Substitutions in a nanobody directed at Immunity protein 50

The surface of Immunity protein 50 that this nanobody (VHH) covers is a patch of β-strands and short loops, with alanine, leucine and isoleucine at its centre and polar, often acidic, residues around its rim. All structures and effects reported here come from a structure prediction model rather than from measurement, and real binding may differ.

Target sequence: MRITLTALHSDPSSALWVDFRCAFGEGRGQWLGAPPQVAQEHEVELSLEDEFRWQHNLWASAGPEPQMTRDKDGLHITGQLLQVDEDGGAALAIGASIILLSVQGCTRPLPGFISLLARQVSLQPLAL

Starting nanobody: QVQLQESGGGLVQPGGSLRLSCAASGSISGILAVGWYRQAPGKQREQVATILNNDTTYYADSVKGRFTISRDNAKNTVYLQMNSLKPEDTAVYYCNAFYLNPKRRFSRSWGQGTQVTVSS

Co-folded model of the target and the binder:
């Protein structure tokens, strides 16, 4: 996913958090690469480390529009859930980007549109 | 593991056309998305076009209306039809696959790239 960094935040544990803008809206996540600068563009892999449970923090969506928003509760994503494997590993498409997540209890036919709320978000810049 | 081989690059005049091919081999049943990226000298690699396993397609704004991504499942090959080529399209073009490997872990593979040169 192509992102533009809009803010950097350090916490006492030395973790680096970034605010970012992308084609689908805005987000925030832990930066796993070399320290970046505000306004830099990066191609990143977005990972959601949350345990997603059907109808708890991940549910069906009516609208097909990919979306990403951030608020006080966390990162809200709407996209297309392509596949969930036998161990609960899952691929979510938001535009051209694939987001990897862990899902329990999803029994609906796939692919299908979903929304989720994530609180454990990380960003891995792609080595070029 | 998925292995990717690009072909179809070359030298073309402005306004010309090329068709790139990305042939996939190995553990191909787990492929979820195939995309084309490009990298010009001194620039970051950028997404050009992507096709999902449900045939949904996405294009960078700079190529919309000129480039078309397609898939032939019988040949395990993804194509990039590039029309109305401009000097700005000069780059190494890379194929990329996102896939579920046999160990049920998501992985990515890159091809080695194919050069496209649009001469002035």
């Amino acid at each position: 996913m192509r992102i533009t960094l809009t803010a950097l935040h350090s916490d006492p544990s030395s973790a680096l958090w970034v605010d970012f803008r992308c084609a689908f809206g805005e987000g925030r996540g832990q930066w796993l690469g070399a320290p970046p600068q505000v306004a830099q563009e990066h191609e990143v892999e977005l990972s959601l480390e949350d345990e997603f449970r059907w109808q708890h923090n991940l549910w069906a969506s009516a609208g097909p529009e990919p979306q990403m928003t951030r608020d006080k509760d966390g990162l809200h994503i709407t996209g297309q859930l392509l596949q969930v494997d036998e161990d609960g590993g899952a691929a979510l498409a938001i535009g051209a980007s694939i987001i990897l997540l862990s899902v329990q209890g999803c029994t609906r036919p796939l692919p299908g549109f979903i929304s989720l709320l994530a609180r454990q978000v990380s960003l891995q810049p792609l080595a070029l | 593991q998925v292995q990717l081989q690009e072909s179809g690059g070359g030298l073309v005049q402005p306004g010309g056309s090329l068709r790139l091919s990305c042939a996939a081999s190995g553990s191909i049943s787990g492929i979820l998305a195939v995309g084309w990226y490009r990298q010009a000298p001194g620039k970051q690699r950028e997404q050009v076009a992507t096709i999902l396993n449900n045939d949904t397609t996405y294009y960078a704004d700079s190529v919309k209306g000129r480039f078309t991504i397609s898939r032939d499942n019988a040949k395990n090959t993804v194509y990039l039809q590039m029309n109305s080529l401009k000097p700005e399209d000069t780059a190494v073009y890379y194929c990329n696959a996102f896939y579920l490997n046999p160990k049920r872990r998501f992985s990515r593979s890159w091809g080695q790239g194919t050069q496209v040169t649009v001469s002035s």

Residues are numbered sequentially along each chain, not by an antibody scheme. In the starting nanobody, CDR3 lays Phe106 across target Gly89, Ala90, Ala91 and Leu100, rests Phe98 on target Ile98, and pairs Arg104 with target Glu86. Leu32 of CDR1 meets target Gln83, CDR2 covers the target's Gly95–Ala96 loop, and the framework hydrogen-bonds to target Arg2. Each mutant is built on and compared with the baseline, the best design up to that point.

The first mutant combines Leu32Arg, Thr56Asp and Phe106Ile and is expected to be a much weaker binder, so the baseline stands. It alters two side chains that lie against the target and puts a charge beside target Gln80. The model cannot place it reliably, which leaves the responsible substitution unknown.

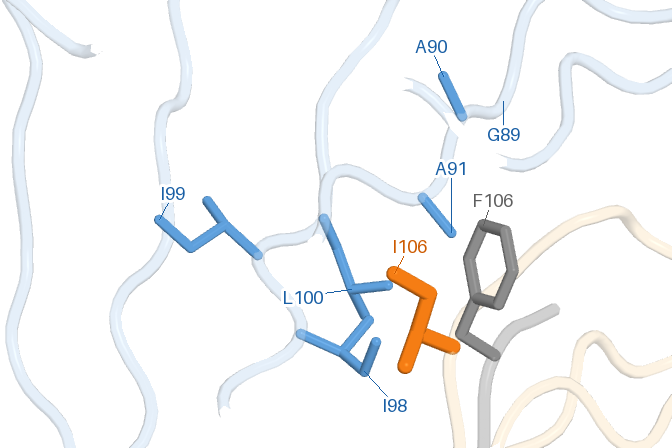
Phe106Ile, overlaid on the baseline pose near target Gly89, Ala90, Ala91 and Leu100, with the old side chain gray, the new one orange and target residues blue. The close-ups each come from a single predicted structure, whose polar contacts are dashed; only those that persist from model to model count as bonds in the text.

Tyr58Phe with Arg108Glu makes no appreciable difference to predicted binding and is not kept. The CDR2 ring covers target Gly95 and Ala96 with or without its hydroxyl. Neither arginine nor glutamate at CDR3 position 108 holds a steady contact here, which may be why the charge reversal is tolerated.

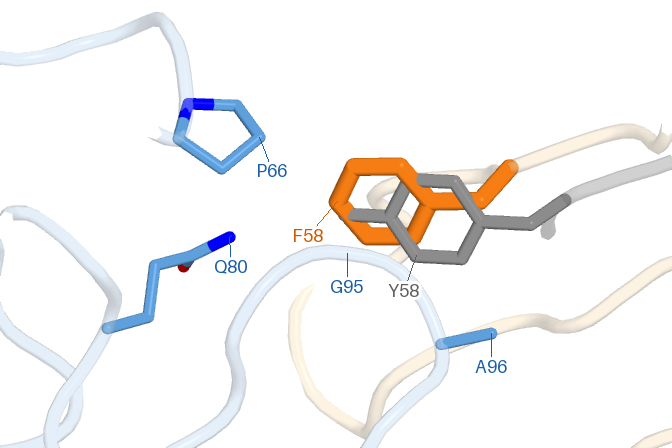
Tyr58Phe beside target Gly95 and Ala96.

Together, Leu52Thr and Phe106Met are expected to hurt, and both are dropped. Thr52 in CDR2 reaches target Leu82, but Met106 keeps only target Leu100, giving up the Gly89–Ala91 stretch. Hydrogen bonds to target Arg2 and Gln80 also disappear, and a new salt bridge from binder Arg108 to target Glu45 apparently fails to compensate.

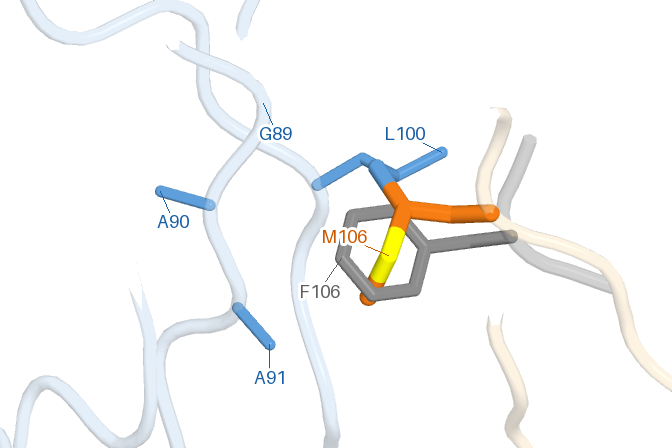
Phe106Met with target Gly89, Ala90, Ala91 and Leu100.

The mutant carrying Leu32Gln, Ala33Tyr and Arg104Asn is a far poorer predicted binder and is discarded. No dependable complex emerges. Binder Ala33 sits just within reach of target Ile98, so a tyrosine might crowd that spot, although losing the leucine against target Gln83 or the salt bridge to target Glu86 could also matter.

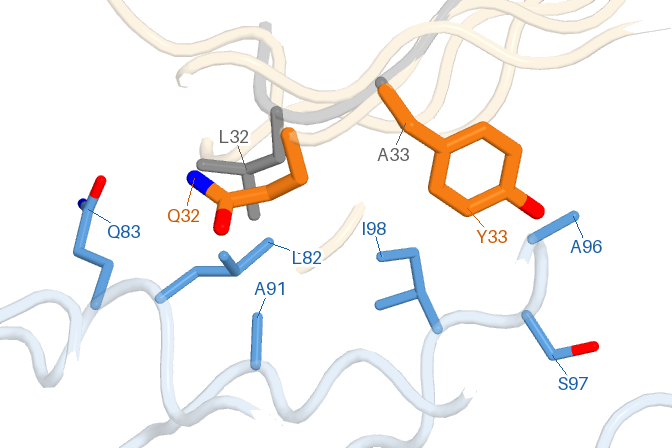
Leu32Gln and Ala33Tyr, overlaid on the baseline pose near target Gln83, Ala91 and Ile98.

Leu52Ile with Arg104Gly is expected to be neutral, leaving the baseline unchanged. Ile52 rests on target Leu82, where leucine only grazed target Ala93. Gly104 gives up the salt bridge to target Glu86, while other binder residues gain contacts with target Gln83, Ala91 and Leu128. The salt bridge therefore seems replaceable.

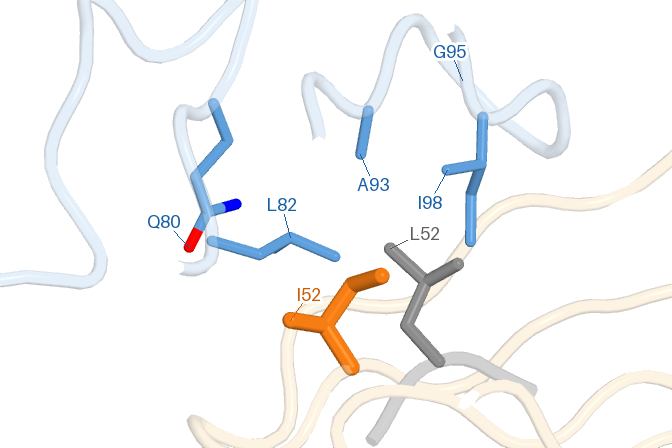
Leu52Ile among target Leu82, Ala93 and Ile98.

Ala33Ser and Phe106Asn give a better predicted binder, which becomes the baseline. Ser33 brushes target Ile98 as alanine did. Asn106 leaves the target's Gly89–Ala91 stretch but stays against target Leu100 and hydrogen-bonds to target Glu45, a natural partner for an amide. Binder Leu32 now also reaches target Ala91 and Ile98, and the binder's Leu100 meets the target's Leu100. These gains may outweigh the lost salt bridge from binder Arg104, though neither substitution can be credited alone.

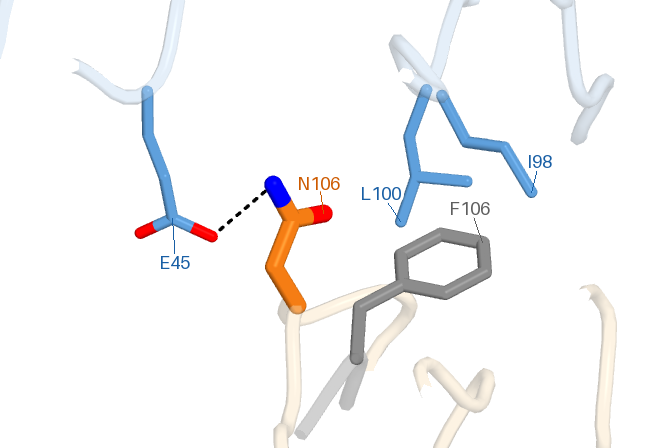
Phe106Asn near target Glu45, Ile98 and Leu100, with the previous binder overlaid on the new pose.

Adding Leu52Ala, Tyr58Leu and Arg105Val is expected to hurt greatly, and none is retained. The binding position becomes uncertain. Binder Arg105 has no stable contact in the baseline, so a likelier cause is the thinning of CDR2, which loses its ring over target Gly95 and Ala96 and most of its side chain near target Leu82 and Ala93.

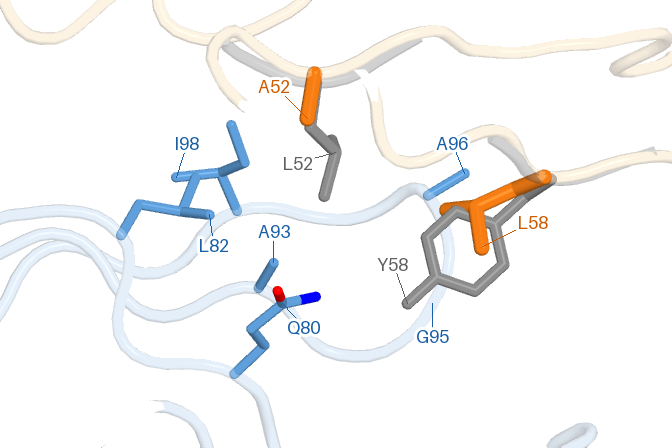
Tyr58Leu and Leu52Ala, overlaid on the baseline pose near target Leu82, Ala93, Gly95 and Ala96.

With Gly30Lys, Arg104Asn and Asn106Ile, the nanobody is expected to be a much stronger binder, and all three enter the baseline. The binder shifts on the target. Lys30 hydrogen-bonds to target Gln83, where glycine made no lasting contact, and Asn104 lies against target Glu86. Ile106 trades the hydrogen bond to target Glu45 for a backbone one to target Asp85 and settles on target Ala90 and Ala91, a nonpolar surface suited to a branched hydrocarbon. Binder Ser33, Leu52 and Leu100 gain contacts with target Ile98, Ala93 and Gln83, respectively, while the contacts recently acquired by binder Leu32 and Leu100 are lost. Ile106 also appeared in the first mutant, so its value probably depends on the accompanying residues.

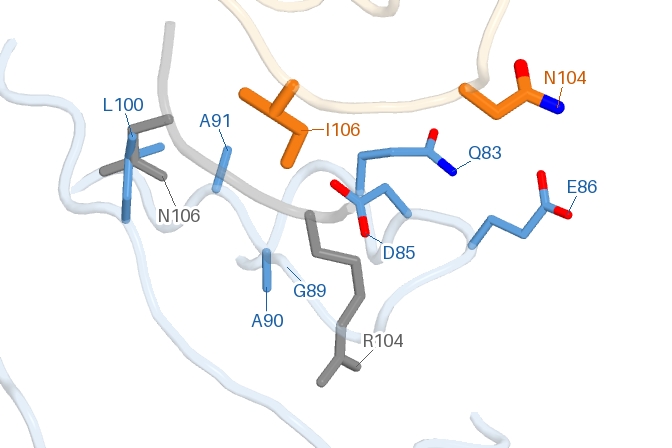
Asn106Ile and Arg104Asn near target Asp85, Glu86, Ala90 and Ala91, with the previous binder overlaid on the new pose.

Ser33Gly with Leu52Ile yields a far poorer predicted binder and is set aside. It has no trustworthy placement. Because Ile52 was tolerated earlier, suspicion falls on the glycine, which removes the side chain touching target Ile98 and may loosen CDR1. However, isoleucine could also fit less well now that binder position 52 lies against target Leu82 and Ala93.

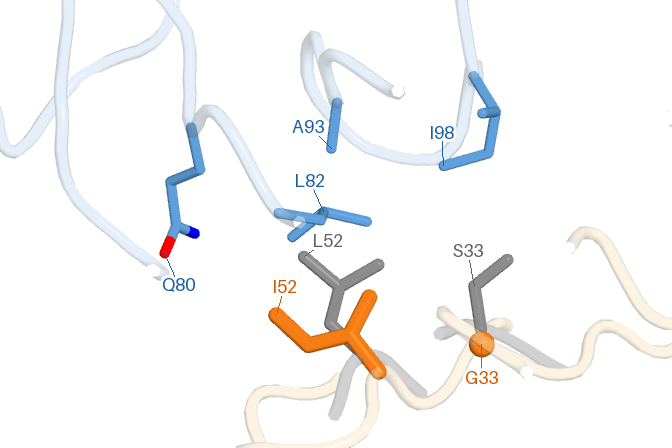
Leu52Ile and Ser33Gly, overlaid on the baseline pose near target Leu82, Ala93 and Ile98.

Leu32Glu, Leu100Ile and Lys103Arg are expected to hurt severely, so the baseline holds. Both original leucines lean on target Gln83, whereas binder Lys103 only skims target Glu86. A glutamate may be costly to bury near an acidic rim, but the modelled complex is too uncertain to confirm this.

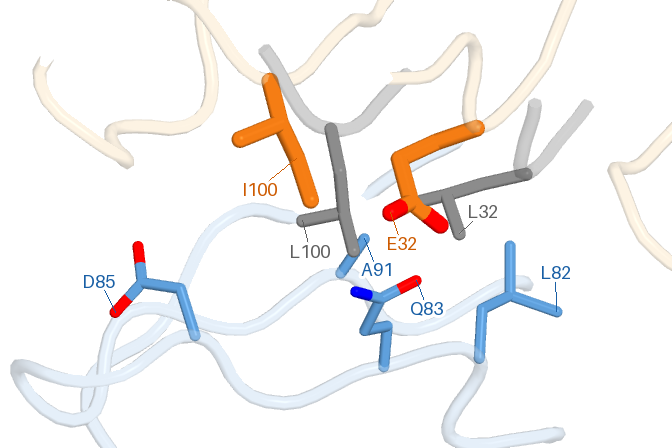
Leu32Glu and Leu100Ile with target Leu82, Gln83, Asp85 and Ala91.

The combination of Leu52Glu, Asn53Ser and Arg108Pro is expected to be a much weaker binder and is not kept. Again, the model settles on no reliable arrangement. Plausibly, Glu52 is a poor match for nonpolar target Leu82 and Ala93, while proline removes the baseline's salt bridge to target Glu45 and constrains the CDR3 backbone.

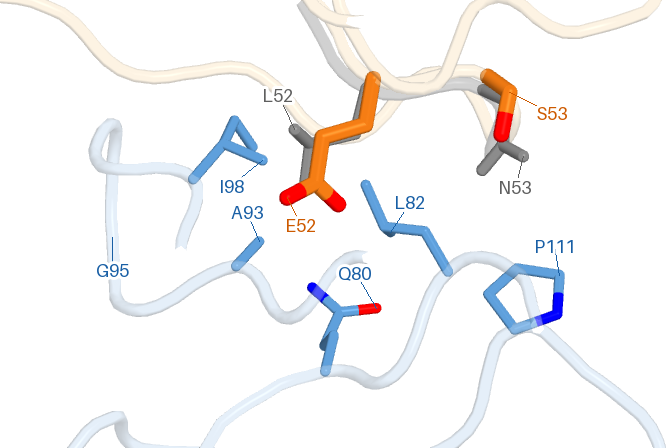
Leu52Glu and Asn53Ser, overlaid on the baseline pose near target Leu82, Ala93 and Pro111.

Leu32Pro, Asn53Ser and Phe98Thr produce a poorer predicted binder, and the baseline stays. The nanobody moves, with Pro32 meeting target Ala91 and Ile98 instead of Gln83. The smaller Thr98 keeps target Ile98 but loses target Leu100, and Ser53 remains peripheral. New contacts, including a hydrogen bond from binder Thr56 to target Gln80, seem not to repay these losses and the separation of binder Leu52 from target Leu82 and Ala93.

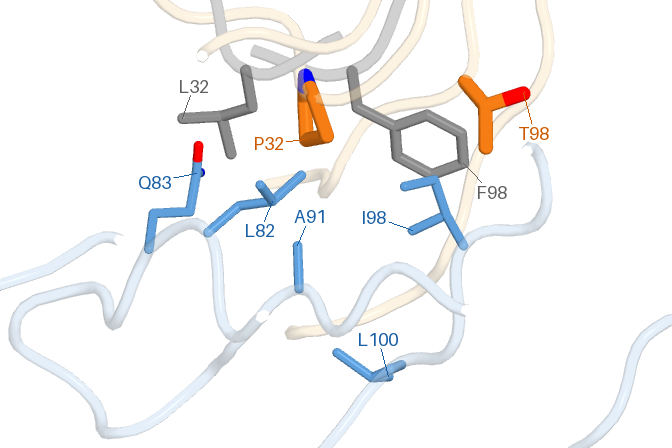
Leu32Pro and Phe98Thr with target Gln83, Ala91, Ile98 and Leu100.

Asn54Arg with Phe98Tyr is expected to help, and both are carried forward. Tyr98 covers target Ile98 and Leu100 as phenylalanine did, while Arg54 gives up a hydrogen bond to target Gln80 and a contact with target Pro111. These local contacts do not explain the gain. It may arise elsewhere, as framework Gln44 and Gln47 form hydrogen bonds to the backbone of target Glu41 and Ala96, respectively, and binder Ile106 reaches target Gln83.

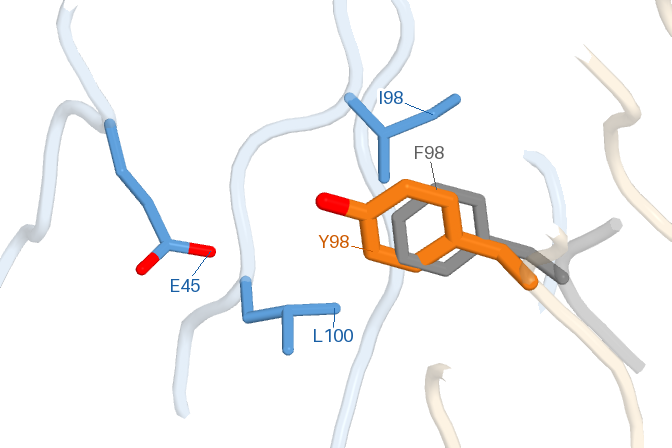
Phe98Tyr beside target Glu45, Ile98 and Leu100.

Thr56Glu and Tyr58Phe leave predicted binding about the same and are not adopted. Glu56 makes only glancing contact with target Gln80, where threonine had no steady partner, and Phe58 again preserves the cover over target Gly95 and Ala96.

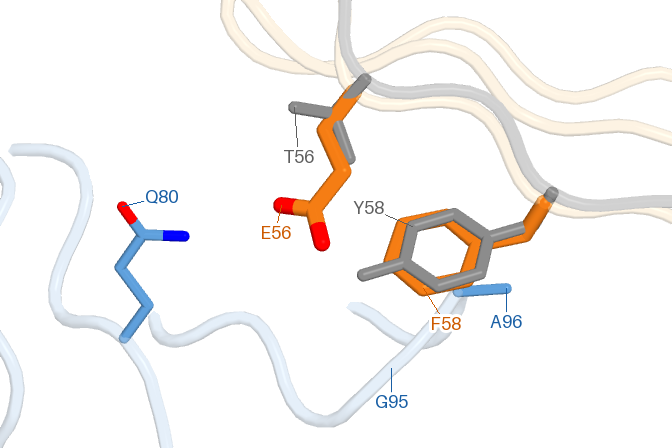
Tyr58Phe and Thr56Glu with target Gln80, Gly95 and Ala96.

The mutant with Leu32Ile, Arg54Asn and Tyr58Phe is expected to bind about as well as the baseline, which it does not replace. Ile32 keeps target Gln83 and adds target Leu82, and Phe58 behaves as before. Asn54 recovers target Gln80 and Pro111 with no net benefit, hinting that the preceding gain owes more to Tyr98 than to Arg54.

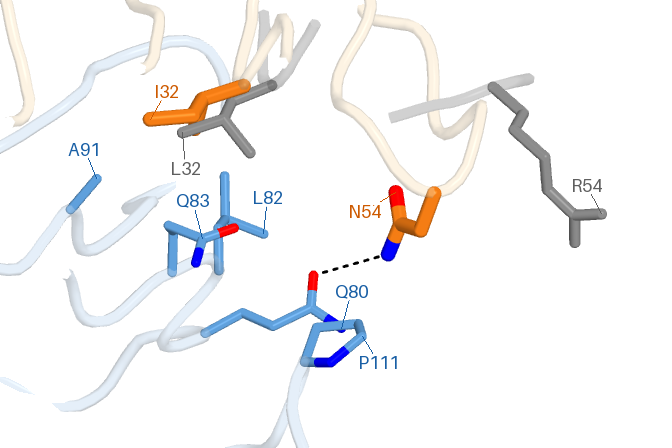
Leu32Ile and Arg54Asn with target Gln80, Leu82, Gln83 and Pro111.

The best design overall carries Gly30Lys, Ala33Ser, Asn54Arg, Phe98Tyr, Arg104Asn and Phe106Ile. It is a far better predicted binder than the starting nanobody, and its interface is modelled with confidence.

Final sequence: QVQLQESGGGLVQPGGSLRLSCAASGSISKILSVGWYRQAPGKQREQVATILNRDTTYYADSVKGRFTISRDNAKNTVYLQMNSLKPEDTAVYYCNAYYLNPKNRISRSWGQGTQVTVSS

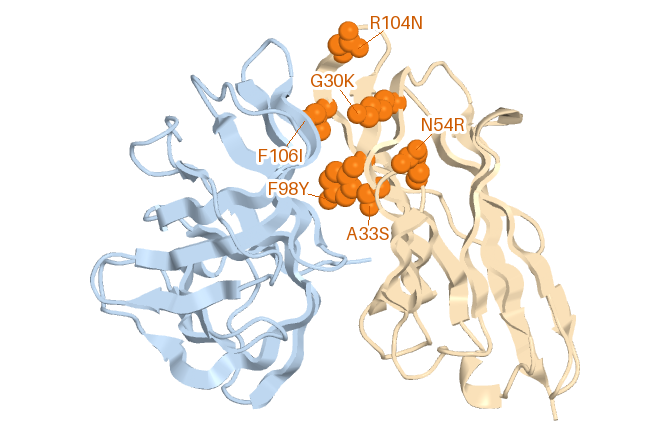
The final complex, with the target pale blue, the binder pale orange and side chains that differ from the start as orange spheres.

The predictions favor a binder that covers the target's nonpolar centre with an aromatic ring at position 98, over target Ile98 and Leu100, and tyrosine or phenylalanine at 58, over target Gly95 and Ala96. They also favor leucine or isoleucine at 32 against target Gln83, a small serine at 33 against target Ile98 and, alongside Lys30 and Asn104, isoleucine at 106 on target Ala90 and Ala91. Polar partners suit the rim: in the final design, binder Lys30 hydrogen-bonds to target Gln83, binder Gln44 to target Glu41–Glu43, and binder Arg105 and Arg108 form salt bridges with the target's Glu86–Asp87 pair and Glu45, respectively. Because substitutions always came in groups, the cautions are tentative, but the predictions disfavor charged, polar or proline residues at binder position 32, glycine or tyrosine at 33, small or acidic residues at 52, loss of the ring at 58 or 98, and proline at 108.